Side-chain changes in a nanobody against VapC

This site on the bacterial ribonuclease VapC asks a binder to cover nonpolar side chains on several helices while also accommodating the lysines, arginines and exposed backbone among them. Covering nonpolar surface is generally favorable, but a polar group stripped of water needs a new partner. All structures and binding effects here are model predictions, and experiments might show something different.

Target sequence: MPKTLLDTDILSEYLKGHDRNVIRRAADYARRHGVFTFTSVTVHEIAYGLELKDAPAQLQKALLWLNQNEEITPTAADYLQAATIKATARKQGSIVELPDCLIAAVAIRLGLPLATGNTEDFQAIQRTAVALHIENWRNP

Starting nanobody: DVQLQESGGGLVQAGGSLRLSCAASGSFDDMVNVGWWRQAPGKEREFVARINIFDEIDLADSVKGRFTISIDSAENTLALQMNRLKPEDTAVYYCFAIGNFAYWGQGTQVTVSS

Numbering is sequential along each chain and follows no antibody scheme. At the start, the binder's CDR1 and CDR2 loops surround target Leu15 and Lys16, while CDR3 reaches target Tyr14, Ile23 and Trp65. Each design makes one change to the incumbent, the best design so far.

Design 1. N33V replaces a CDR1 asparagine that hydrogen-bonds to the backbone of target Tyr14 and Leu15 and rests against Lys16. The modelled interface improves, and this design becomes the incumbent. Val33 sits against target Gly17, and binder Arg50 shifts its hydrogen bond from the Lys16 backbone to that of Gly17. A branched nonpolar residue may fit here well enough to outweigh the lost bonds.

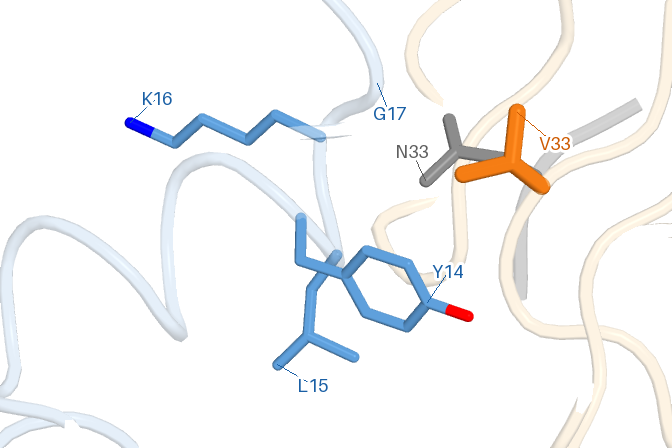
N33V is shown with the old side chain in gray, the new one in orange, and target Tyr14, Leu15, Lys16 and Gly17 in blue. In every panel, a dashed line is a polar contact in that particular model; only those that persist from model to model count as bonds in the text.

Design 2. I53N puts an amide where a CDR2 isoleucine contacts target Leu15, Lys61 and Ala62. The modelled interface deteriorates sharply. The binder cannot be placed reliably, but the likely cost is losing nonpolar cover for this patch.

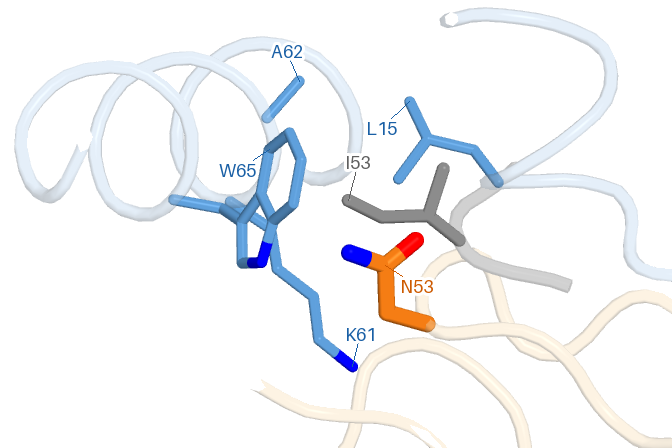
I53N is shown with target Leu15, Lys61, Ala62 and Trp65.

Design 3. G99I adds a side chain to a CDR3 glycine whose backbone hydrogen-bonds to target Trp65. The modelled interface is essentially unchanged, so Gly99 stays. The bond survives, and the backbone of binder Asn100 gains one to target Tyr14, but the added side chain finds no partner.

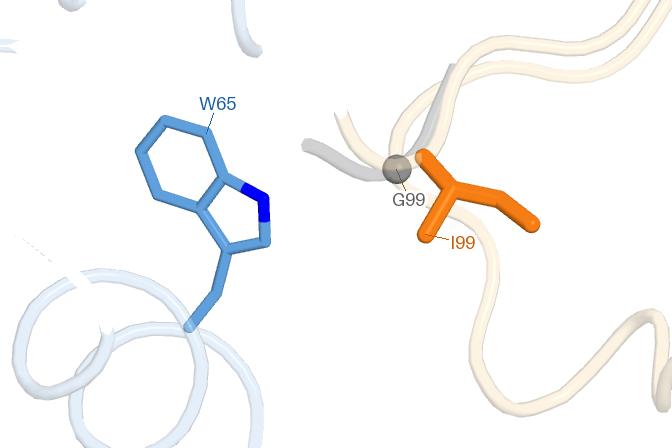
G99I is shown beside target Trp65.

Design 4. M31E introduces an acid in CDR1, where the methionine's backbone hydrogen-bonds to target Lys61. This time the modelled interface deteriorates. Glu31 makes no lasting target contact, and binder Asp29 also loses its backbone bond to Lys61. Other contacts appear but do not compensate, and methionine may help hold the loop in shape.

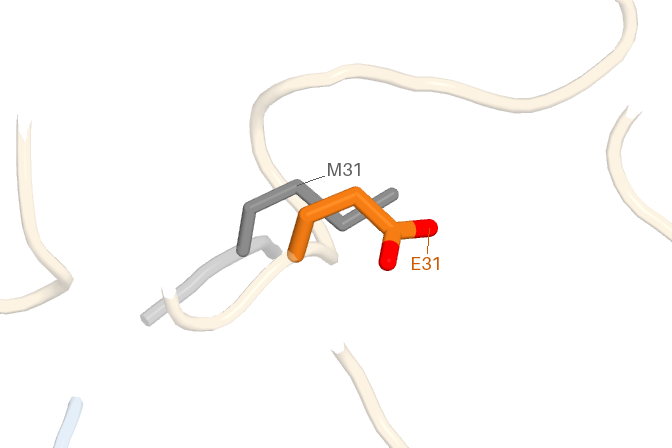
M31E is shown with no target residue near enough to draw.

Design 5. V32I enlarges a CDR1 valine nestled against target Leu15 and Trp65. The modelled interface deteriorates, and no dependable arrangement of the complex emerges. Since the chemistry is so similar, the space probably has little room for another carbon.

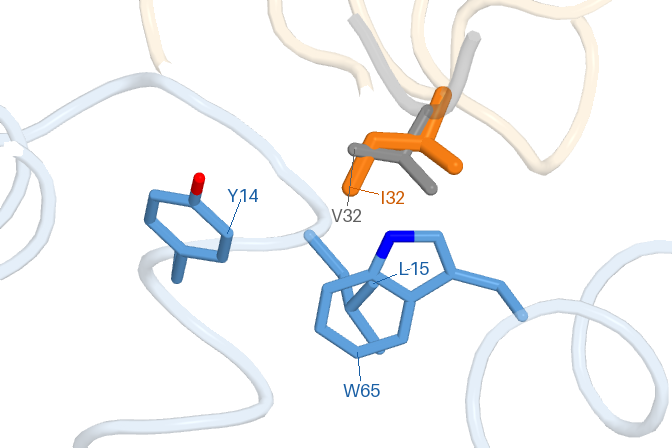
V32I is shown with target Tyr14, Leu15 and Trp65.

Design 6. D30E lengthens a CDR1 aspartate that only grazes target Lys61. The modelled interface holds steady, and the incumbent stands. Glu30 brushes target Trp65 instead, suggesting that neither acid contributes much directly.

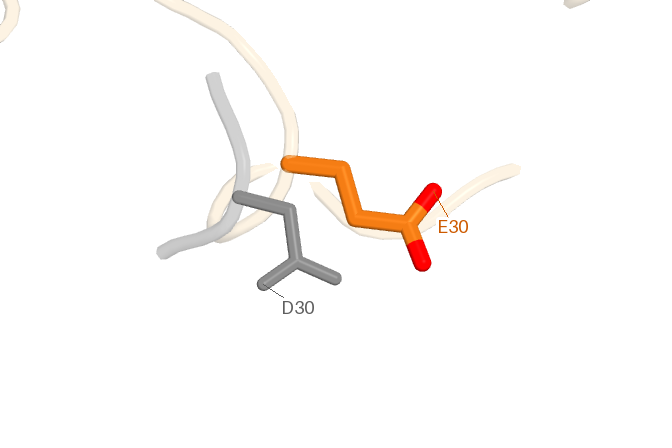
D30E is shown without target residues, none being close enough to draw.

Design 7. N100H exchanges a CDR3 asparagine that, in the incumbent, hydrogen-bonds to target Gln68. The modelled interface is no better or worse, so the change is dropped. His100 keeps that bond, adds one to the target's Gly34 backbone and contacts Val35. The contacts do not explain why these additions bring no gain.

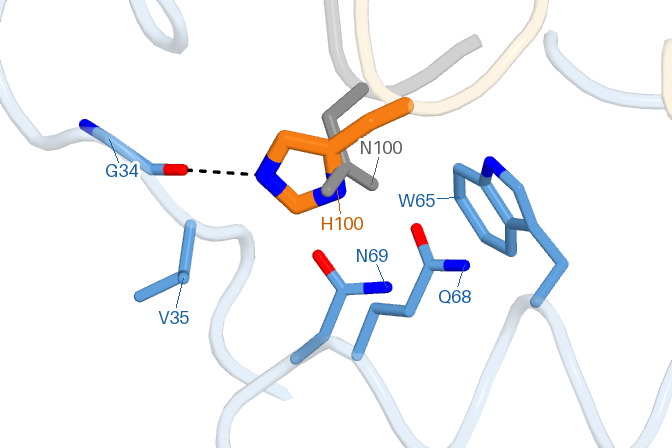
N100H is shown with target Gly34, Val35, Trp65, Gln68 and Asn69.

Design 8. D29E extends a CDR1 residue whose backbone hydrogen-bonds to target Lys61. With the modelled interface about level, Asp29 stays. Glu29 keeps the bond, although binder Met31 loses its own to Lys61. A backbone contact plausibly depends little on side-chain length.

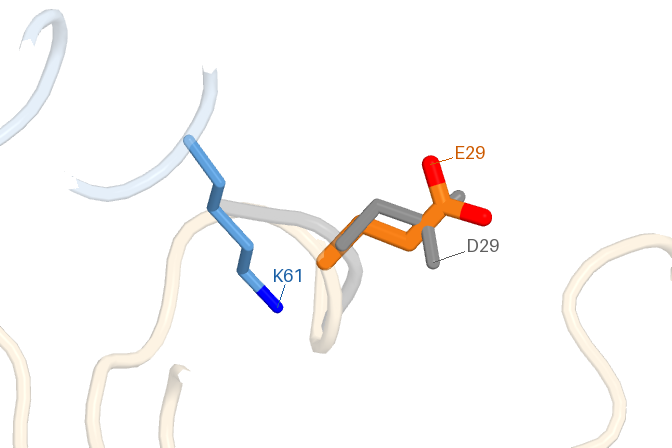
D29E is shown beside target Lys61.

Design 9. A102P places proline at a CDR3 position in faint contact with target Ala27. It makes little difference to the modelled interface and is not kept. Pro102 settles against Ala27 while binder Trp37 loses contact with target Arg20, perhaps an even trade.

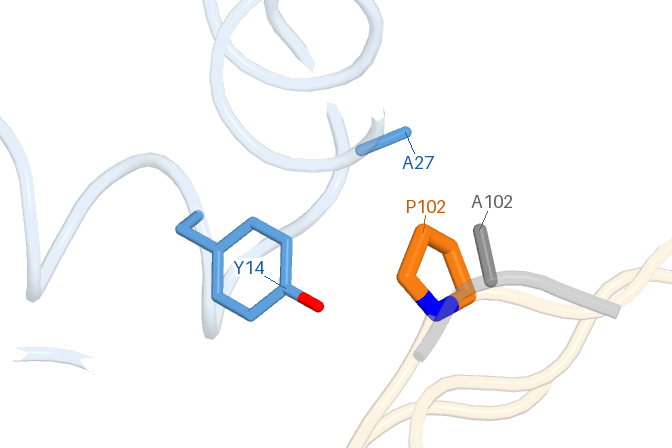
A102P is shown with target Tyr14 and Ala27.

Design 10. F54L swaps out a CDR2 ring that lies against target Leu15, Lys16 and Leu50. The modelled interface deteriorates. The new contacts are too uncertain to read, but leucine probably cannot span both target leucines and the lysine's hydrocarbon stem as the broad ring does.

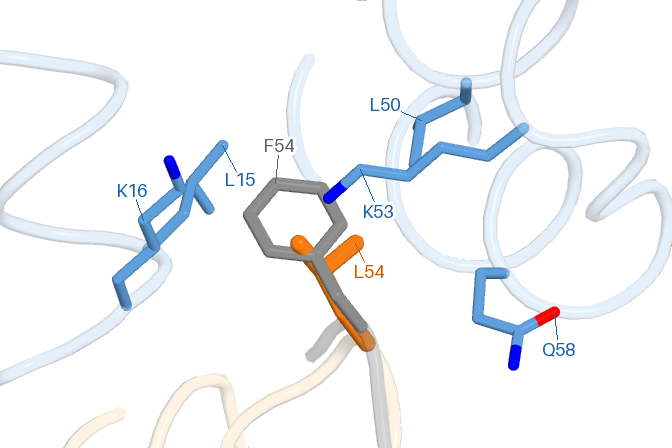
F54L is shown with target Leu15, Lys16, Leu50, Lys53 and Gln58.

Design 11. N100E gives a negative charge to the binder position that hydrogen-bonds to target Gln68. A large deterioration of the modelled interface follows, with no trustworthy placement of the binder. Histidine is tolerated here, so size alone is an unlikely cause. Glutamate's side chain cannot donate a hydrogen bond, and its charge may be costly to bury.

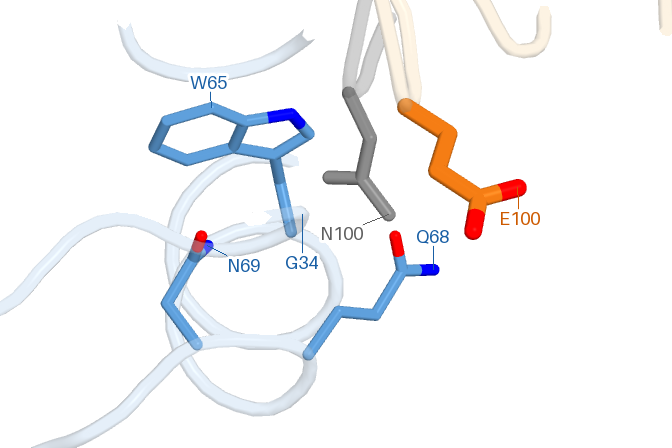
N100E is shown with target Gly34, Trp65, Gln68 and Asn69.

Design 12. I98R substitutes arginine for a CDR3 isoleucine that leans on target Tyr14. The modelled interface improves greatly, making N33V+I98R the incumbent. Arg98 lies along target Tyr14 and Ile23 and hydrogen-bonds to both the backbone and side chain of Tyr14. Binder Asn52, Gly99 and Asn100 gain bonds to target Lys16, Tyr14 and Gly34 respectively, while CDR1 loses its backbone bonds to Lys61. Arginine likely suits this spot because its stem preserves nonpolar contact while its tip satisfies polar groups.

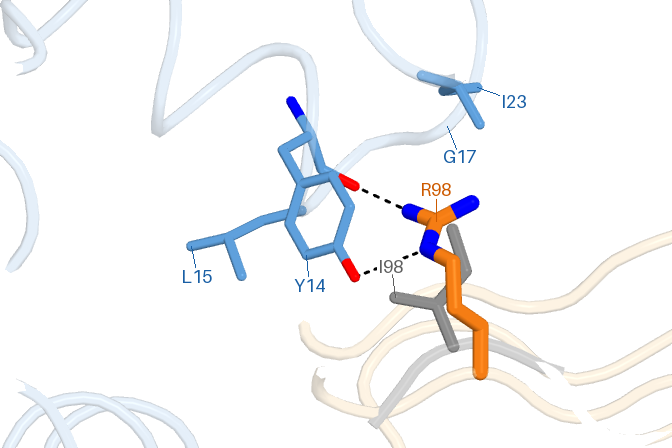
I98R is shown with target Tyr14, Leu15, Gly17 and Ile23.

Design 13. R98P trades that arginine, with its contacts to target Tyr14 and Ile23, for proline. The modelled interface deteriorates severely, and the binder's position becomes uncertain. Proline has neither the reach nor the hydrogen-bond donors, and it may also distort CDR3.

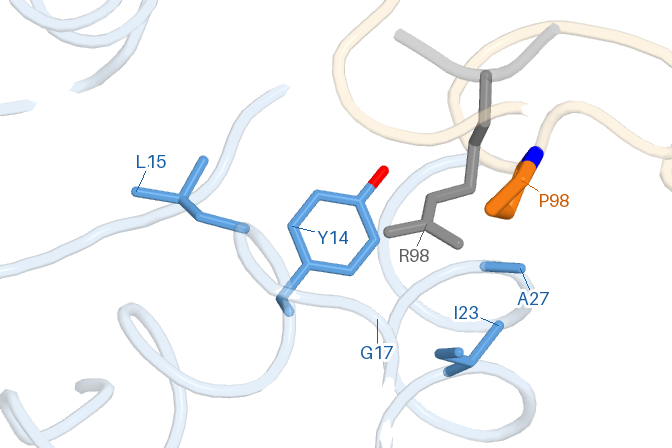
R98P is shown with target Tyr14, Leu15, Gly17, Ile23 and Ala27.

Design 14. F101I replaces a CDR3 ring that now only skims target Tyr14, Ala30, Arg31 and Gly34. The modelled interface deteriorates. Ile101 retains just a light touch on Tyr14. The ring's faint contacts may add up, or it may support the loop's shape.

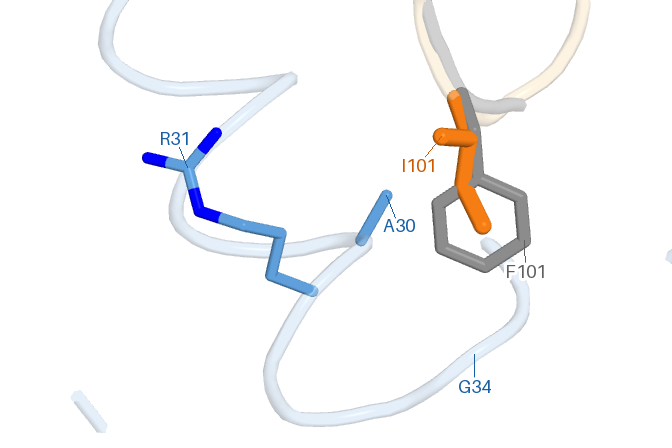
F101I is shown with target Ala30, Arg31 and Gly34.

Design 15. R98A shortens to a methyl group the side chain that bonds to target Tyr14 and reaches Ile23. Here the modelled interface deteriorates markedly. Ala98 still touches Tyr14 but makes no hydrogen bonds to it, and binder Asp55 and Asp58 lose theirs to target Gln58 and His18. Alanine lacks proline's backbone constraint, so the loss points to the arginine side chain itself.

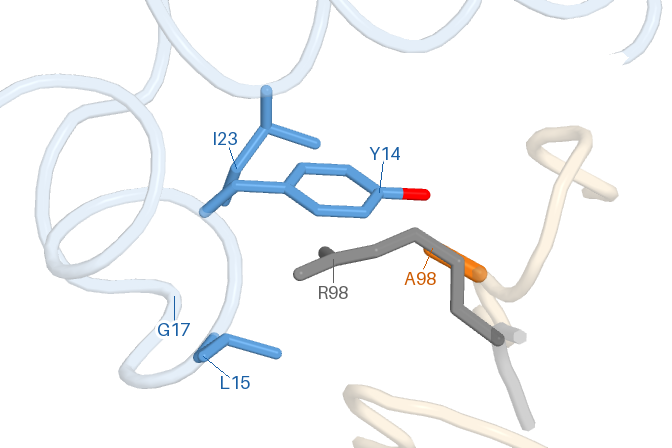
R98A is shown with target Tyr14, Leu15, Gly17 and Ile23.

Design 16. G99Y adds an aromatic ring to the glycine whose backbone now hydrogen-bonds to target Tyr14. The modelled interface deteriorates. Tyr99 keeps that bond, contacts target Trp65 and hydrogen-bonds to Gln68. However, binder Arg98 loses contact with target Ile23, and binder Asn100 loses its Gly34 bond and Phe36 contact. The ring seems to gain its contacts at its neighbors' expense.

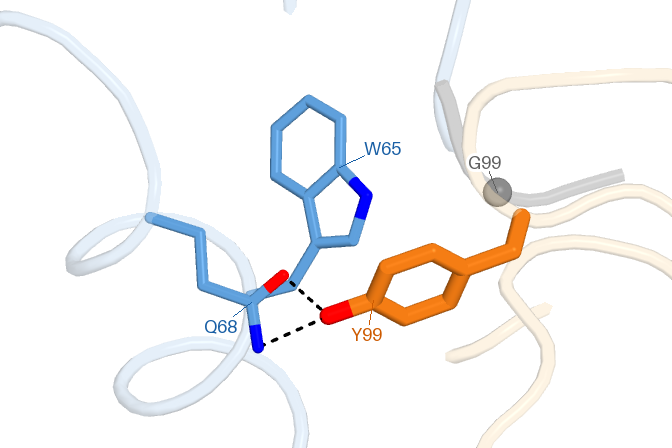
G99Y is shown with target Trp65 and Gln68.

Design 17. V33I adds a carbon to the CDR1 valine, now in only glancing contact with target Tyr14 through Gly17. The modelled interface stays much the same, and Val33 is retained. Ile33 lightly touches Leu15, Lys16 and Gly17, suggesting that either branched nonpolar residue fits.

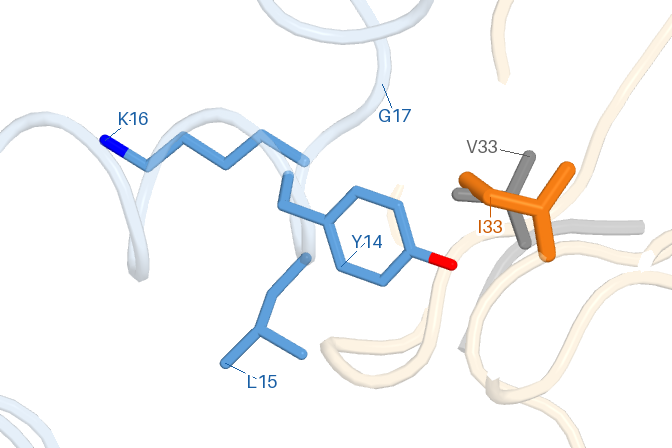
V33I is shown with target Tyr14, Leu15, Lys16 and Gly17.

The best design overall is N33V+I98R, whose confidently modelled interface is greatly improved over the start.

Final nanobody: DVQLQESGGGLVQAGGSLRLSCAASGSFDDMVVVGWWRQAPGKEREFVARINIFDEIDLADSVKGRFTISIDSAENTLALQMNRLKPEDTAVYYCFARGNFAYWGQGTQVTVSS

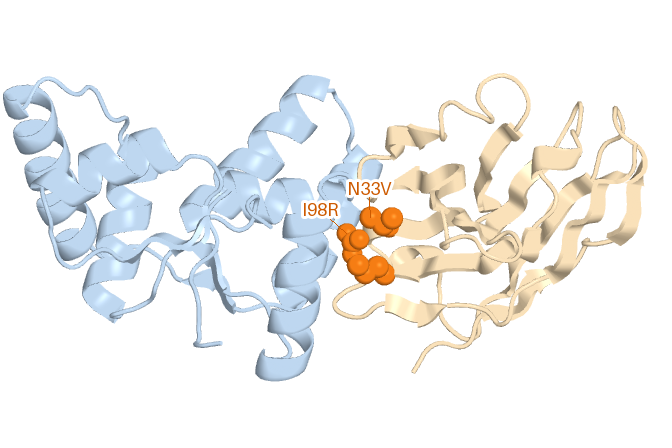
The final complex is shown with the target in pale blue, the binder in pale orange and the N33V+I98R side chains as orange spheres.

The predictions favor a binder that hydrogen-bonds along the target's Tyr14 to His18 stretch while covering the nonpolar surface around Leu15. Arginine is clearly the best residue tried at binder position 98, combining reach, nonpolar contact and hydrogen-bond donors. Binder Arg50, Asn52 and Asp58 also bond to this stretch, and Asp55 to target Gln58, although none of them is varied here.

For nonpolar cover, the predictions favor a compact valine at binder position 32, a hydrophobic isoleucine at 53 and an aromatic ring at 54. They also prefer valine or isoleucine at 33, phenylalanine at 101, and a side chain able to donate hydrogen bonds at 100. Lengthening the acids at 29 and 30, or placing proline at 102, brings no computed gain.

They argue against glutamate at binder positions 31 and 100, asparagine at 53, extra bulk at 32, tyrosine at 99, and removing the rings at 54 and 101 or the arginine at 98.